# Designing a nanobody against a nuclear transport factor 2 family protein

Target, from Bacillaceae: MKVSNVSNLVRQYFTAYETKNKKTLDVLLSENFQFNSPVDDHINKKAYLQRCWPSSKHIQAYDIQNLLADGNEAVIRYECWLKSGTSYRNMEYFKIVGDKIEEIDVYFGYDLRKEFFSSAEGGNDG

Starting nanobody, numbered sequentially: QVQLQESGGGLVQAGGSLRLSCAGSGRTRLIIANAWFRQAPGKEREFVSSINTITGRTVYRDSVKGRFTIARDNAANAVYLQMNSLKPEDTAVYYCAAETIMYYPIYWGQGTQVTVSS

The two are predicted to dock like this:
């Protein structure tokens, strides 16, 4: 698989999140898909779509800073901007098998300097 | 998918004390900060106190500093607000809140009434 094809699949994954396109995401993910993060470790495609995908409704946009691919693997560094106006930075590993995403590993860029609850001013969003 | 439930509210005379509790359930490992807010009738909800679940750093509204103490029991997924030297102006519905590693949305409990009589 060409490096450009791997990068294109990874970009499509983030575009699916930005556009809230669950069907496209489902097509991009392998039926053997495994997702790993500090919170949800070794979960399959069904669990991922149930537990993780719902966060997509809060995402405004991704600012991809680096996407580095080699063979069937890629690493992406990005800033995610939320509809609330705040952001976070992550790195993610991707493994591609065939034309599908087989594995994602997430590494959280936790920022201890961030002020919490800034979006709660003046009301209850519940 | 985080659920929060407050308890410990009630009626107390000025100068008295109450301890509020907030139990968390669901995907609580996502929580990186907890807070207490309060809302008096006809007023906007206001920040009272927060705690960072990783560092333990606390923040307090100026008007409650020295009187209120926020604490978290990470093993129990519980947050507490010890309220001492209560004043009539502390009368409000108190809400527990949680912010996750994604920083949005904020999860809210349903609230518990605190009433301080003079």
């Amino acid at each position: 698989m060409k490096v450009s094809n791997v990068s294109n699949l990874v970009r499509q994954y983030f575009t699916a999140y930005e556009t809230k396109n669950k069907k496209t995401l489902d097509v991009l993910l392998s039926e053997n898909f495994q997702f790993n993060s500090p919170v949800d470790d070794h979960i399959n495609k069904k669990a991922y779509l149930q537990r993780c995908w719902p966060s997509s409704k809060h995402i405004q946009a991704y600012d991809i800073q680096n996407l580095l691919a080699d063979g069937n693997e890629a690493v992406i560094r990005y800033e995610c901007w939320l509809k609330s106006g705040t952001s976070y930075r992550n790195m993610e590993y991707f493994k591609i098998v065939g034309d599908k995403i087989e594995e994602i590993d997430v590494y959280f860029g936790y920022d201890l300097r961030k002020e919490f609850f800034s979006s709660a001013e003046g009301g209850n969003d519940g | 998918q985080v659920q929060l439930q407050e308890s410990g509210g009630g009626l107390v005379q000025a100068g008295g004390s109450l301890r509020l509790s907030c139990a968390g359930s669901g995907r609580t490992r996502l929580i990186i900060a907890n807070a207490w807010f309060r809302q008096a009738p006809g007023k906007e909800r206001e920040f009272v106190s927060s705690i960072n679940t990783i560092t333990g750093r606390t923040v307090y509204r100026d008007s409650v500093k020295g009187r209120f103490t926020i604490a978290r029991d990470n093993a129990a997924n519980a947050v507490y607000l010890q309220m001492n030297s209560l004043k009539p102006e502390d009368t409000a519905v108190y809400y527990c809140a949680a912010e996750t590693i994604m920083y949005y949305p904020i999860y809210w409990g349903q609230g518990t009434q605190v009433t301080v009589s003079s």

All structures and binding outcomes here are computed, not measured.

## CDR3 and the contacts around target F116 and F117

Trial 1. The binder's Y103 rests against target Y88, K114 and F116. Is predicted binding lower or higher after Y103I?

Result: Lower, so the starting design remains the parent, the best design so far. No reliable pose emerges to explain the loss.

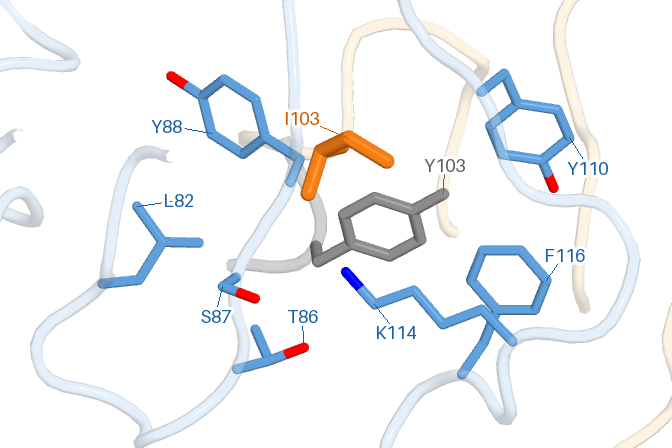
Y103I near target Y88, K114 and F116, with the old side chain gray, the new orange and target residues blue. Each close-up shows one of several predicted models, with close polar atoms joined by dashes; the text goes by what most predictions agree on, which may be fewer bonds.

Trial 2. In CDR1, A33 touches target F116 and F117. Does A33Y improve predicted binding, or is it a liability?

Result: It's a liability. The variant cannot be placed confidently, but tyrosine may be too bulky beside these rings.

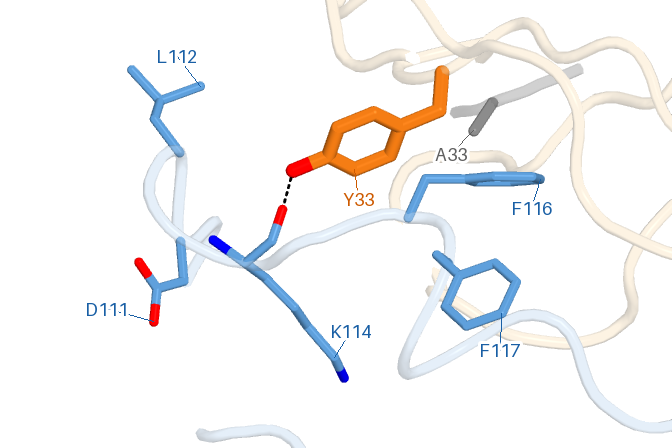
A33Y near target F116 and F117.

Trial 3. In CDR3, Y104 contacts target H58 and S84. Would Y104Q be expected to bind differently from the parent?

Result: Essentially no differently, so the parent stays. Glutamine keeps both neighbors, reaches target L82 and hydrogen-bonds to S84, perhaps offsetting the missing ring.

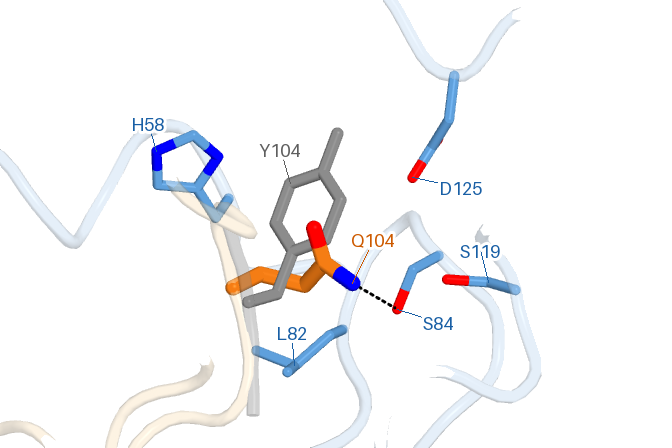
Y104Q near target H58, L82 and S84.

Trial 4. Binder A35 touches target F117, N52 hydrogen-bonds to target Y110, and I106 meets target F117 and A120. Do A35I, N52Y and I106T together lose or gain predicted affinity?

Result: They lose affinity and are dropped. The pose is uncertain, and no single swap can be blamed.

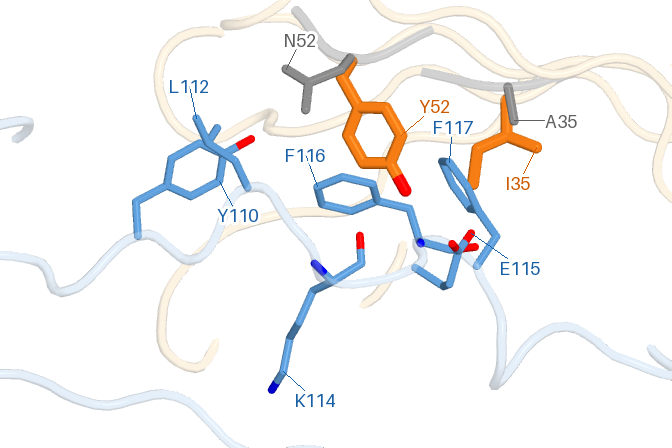
N52Y and A35I, laid onto the parent's pose, near target Y110 and F117.

Trial 5. In CDR3, A98 grazes target F117. Is predicted binding lower or higher after A98Y?

Result: Neither, and the parent stays. Tyrosine also makes little contact, suggesting it points away from the interface. Binder N52 loses its hydrogen bond to target Y110.

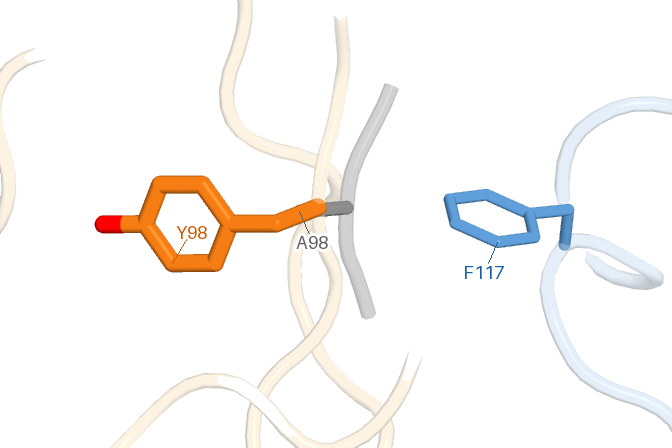
A98Y near target F117.

Trial 6. Binder A33 sits against target F116 and F117, while N52 bonds to target Y110. Does A33L with N52G improve modelled binding, or is it a liability?

Result: It's a liability, with no dependable pose. Crowding at position 33 would fit A33Y too, though glycine could also loosen CDR2.

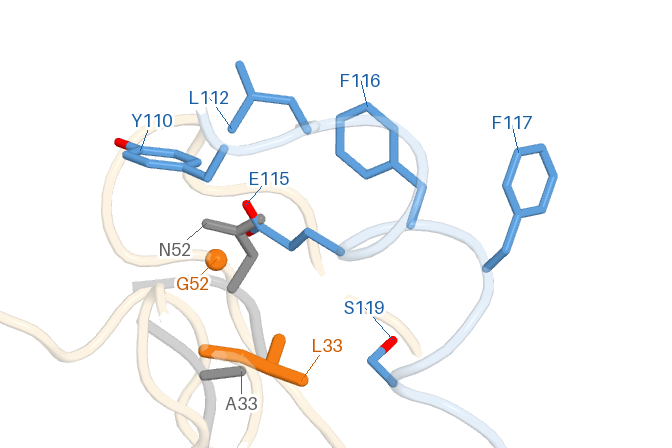
A33L and N52G near target Y110, F116 and F117.

## CDR1, CDR2 and their neighbors

Trial 7. Binder I32 touches target Y110 and F116, and P105 touches target H58. Would I32R with P105E be expected to bind differently from the parent?

Result: Yes, far more strongly, making this the new parent. R32 still contacts target F116 and hydrogen-bonds to the backbone of K114 and E115, while E105 hydrogen-bonds to target H58. Binder N52 trades its bond to target Y110 for contact with F116. Adding hydrogen bonds while keeping packing probably helps, but neither swap is tested alone.

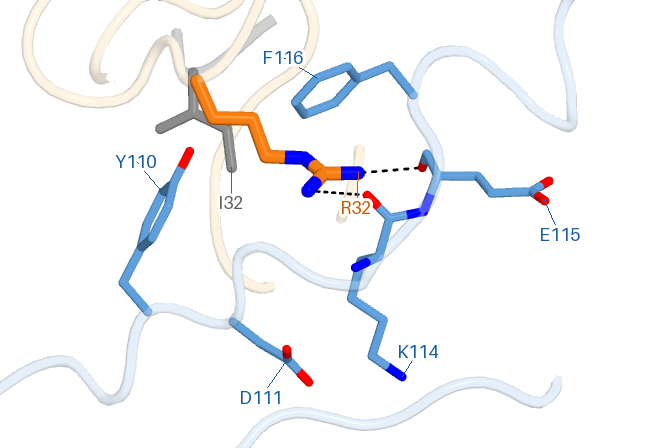
I32R near target K114, E115 and F116.

Trial 8. In CDR1, L30 leans on target V39. Does L30M lose or gain predicted affinity?

Result: Neither, so leucine stays. Methionine makes the same contact, suggesting either hydrophobic chain serves, although binder R32 loses its bond to target K114.

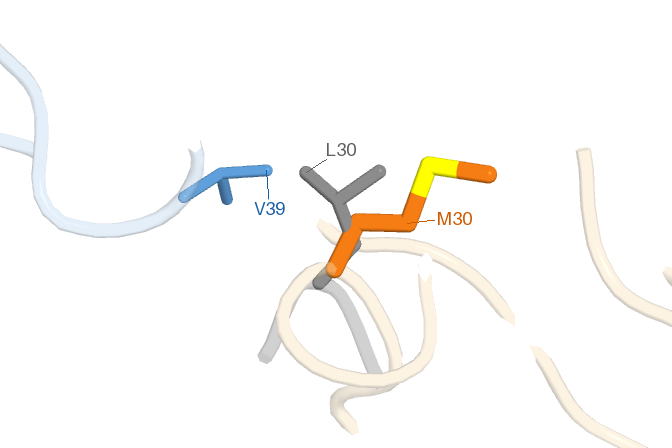
L30M near target V39.

Trial 9. Binder A98 still only brushes target F117. Is predicted binding lower or higher after A98E?

Result: Lower. Glutamate scarcely reaches the target, yet binder R27 loses its salt bridge to target D40, and both R27 and Q1 lose bonds to target R51's backbone. Since tyrosine is tolerated, charge rather than size may be disturbing the loops.

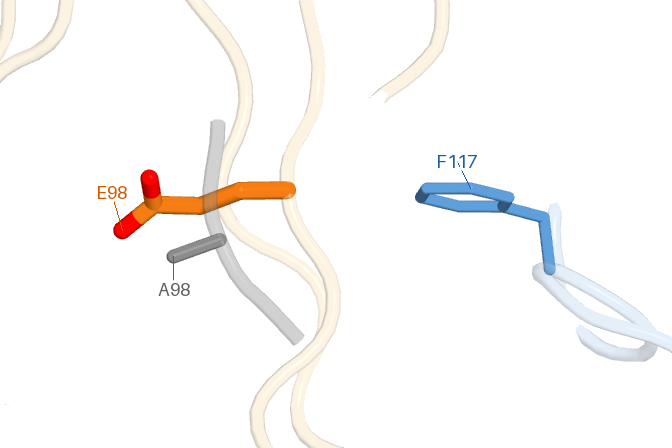
A98E near target F117.

Trial 10. In CDR2, N52 now lies against target F116. Does N52P improve predicted binding, or is it a liability?

Result: It improves binding and is carried forward. Proline keeps that contact, while binder T55 gains target L112 and R32 settles against target K114. Proline's rigidity may hold CDR2 in a favorable shape.

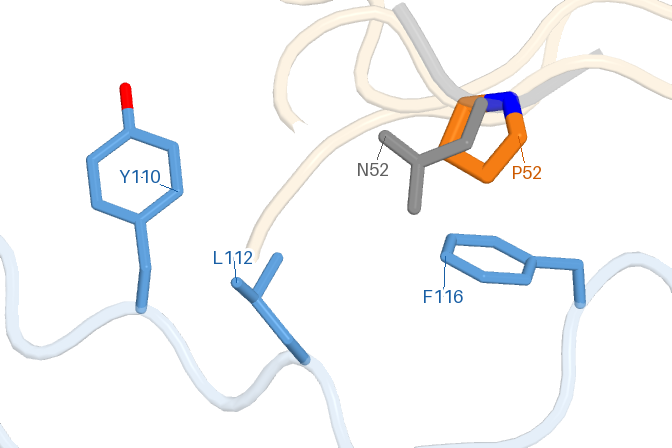
N52P near target Y110, L112 and F116.

## CDR3 and the surrounding loops

Trial 11. Binder R29 touches target V39, and P52 touches target F116. Y104 now contacts target L82, T86 and K114 and hydrogen-bonds to S87's backbone. Would R29W, P52F and Y104W together change predicted binding?

Result: Yes, it is far weaker. W29 bonds to target V39's backbone, F52 adds target Y110 and L112, and W104 meets target H58, L82, Y88 and F108. The pose shifts, bringing binder R27 near the similarly charged target R51. The combined bulk may force this move.

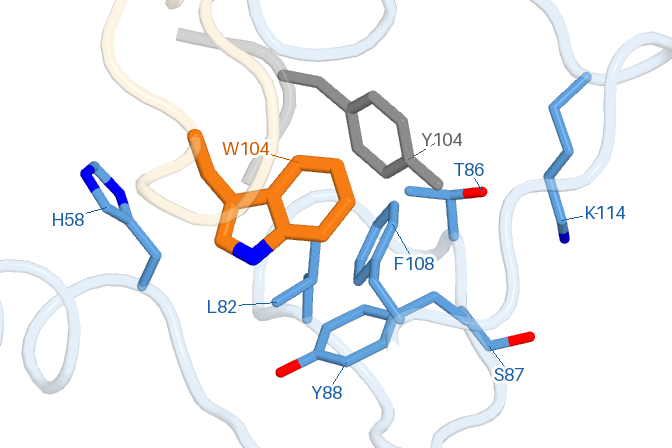
Y104W near target H58, L82, Y88 and F108.

Trial 12. In CDR1, N34 hardly reaches target F117. Does N34S lose or gain predicted affinity?

Result: Neither, so the parent stays. Serine is equally peripheral, which may explain the tolerance. New contacts between binder R32 and target Y110 bring no evident benefit.

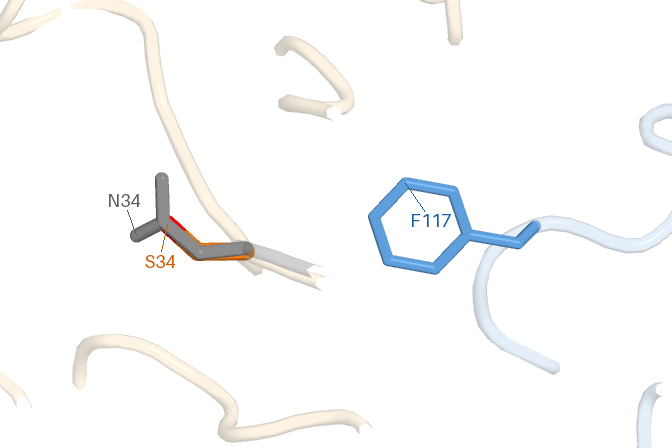
N34S near target F117.

Trial 13. Binder M102 contacts target Y88 and F108, while Y103 now spans target S55, H58, L82 and Y88. Is predicted binding lower or higher after M102Q with Y103T?

Result: Essentially the same, and neither is kept. Q102 retains methionine's partners and hydrogen-bonds to target N90, while T103 touches only target H58. The new bond may offset the lost packing.

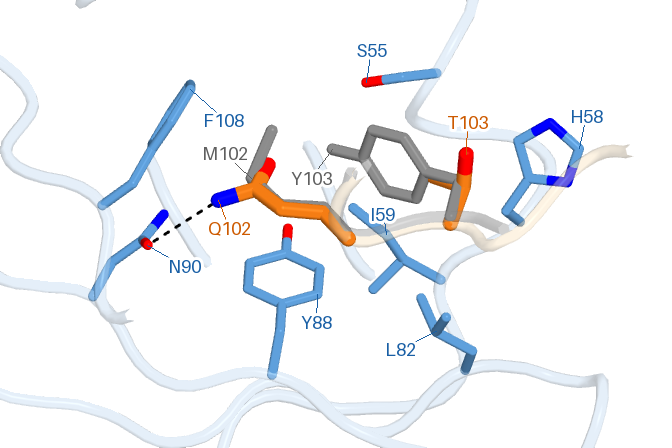
M102Q and Y103T near target H58, Y88, N90 and F108.

Trial 14. Binder R29 meets target V39, M102 meets target Y88 and F108, and Y104 meets target L82, T86, S87 and K114. Do R29N, M102Q and Y104F together improve predicted binding, or are they a liability?

Result: They improve binding, giving a new parent. N29 adds a hydrogen bond to target V39's backbone, Q102 keeps methionine's partners, and F104 retains target L82 and T86. Binder Y103 also reaches target I59. The added bond and adjusted packing may contribute, but the credit cannot be divided.

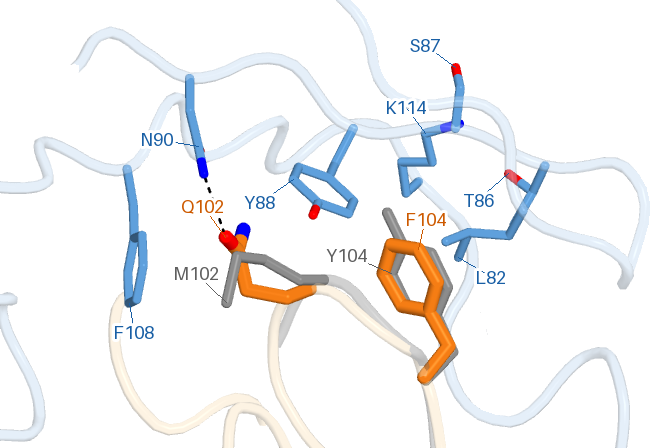
Y104F and M102Q near target L82, T86, Y88 and F108.

Trial 15. Binder F104 rests on target L82 and T86, and E105 hydrogen-bonds to target H58. Would F104T with E105Y be expected to bind differently from the parent?

Result: Yes, far more weakly. T104 only skims the surface. Y105 touches target H58 without the hydrogen bond, bonding instead to the backbone of G122 and G123. Contacts with this possibly flexible tail may be poor compensation for those lost.

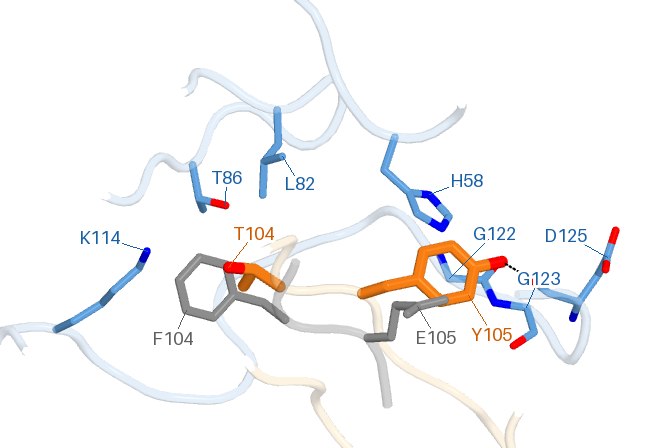
F104T and E105Y near target H58, L82, T86, G122 and G123.

## The whole interface

The best design, from trial 14, carries R29N, I32R, N52P, M102Q, Y104F and P105E, and is predicted to bind far better than the start.

Its sequence: QVQLQESGGGLVQAGGSLRLSCAGSGRTNLIRANAWFRQAPGKEREFVSSIPTITGRTVYRDSVKGRFTIARDNAANAVYLQMNSLKPEDTAVYYCAAETIQYFEIYWGQGTQVTVSS

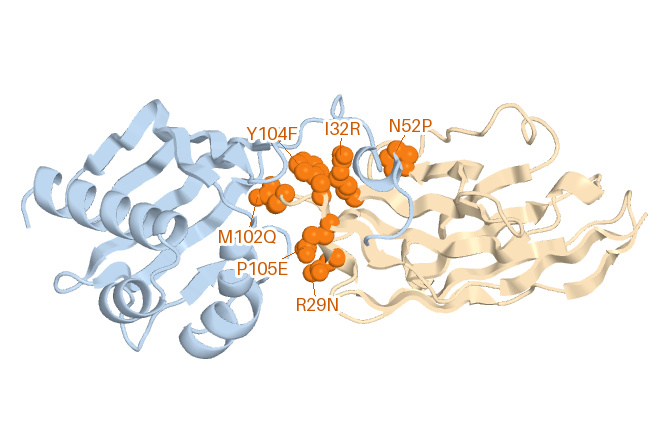
The final complex, target pale blue and binder pale orange, with changed side chains as orange spheres.

The predictions favor close packing around target F116 and F117, with small binder residues at 33 and 35 and hydrophobic F37 and I106 alongside. They favor proline at 52, and arginine at 32 together with glutamate at 105, which hydrogen-bond to the target's backbone and H58 respectively.

In CDR3, aromatics at 103 and 104 suit the surface around target L82, though neither ring is indispensable in every setting. Near target V39 and D40, the preferred binder offers a positive R27, a hydrogen-bonding N29 and a hydrophobic residue at 30.

The predictions argue against bulk at 33, glutamate at 98, isoleucine at 103, large aromatics at 29, 52 and 104 together, and giving up both the ring at 104 and the glutamate at 105.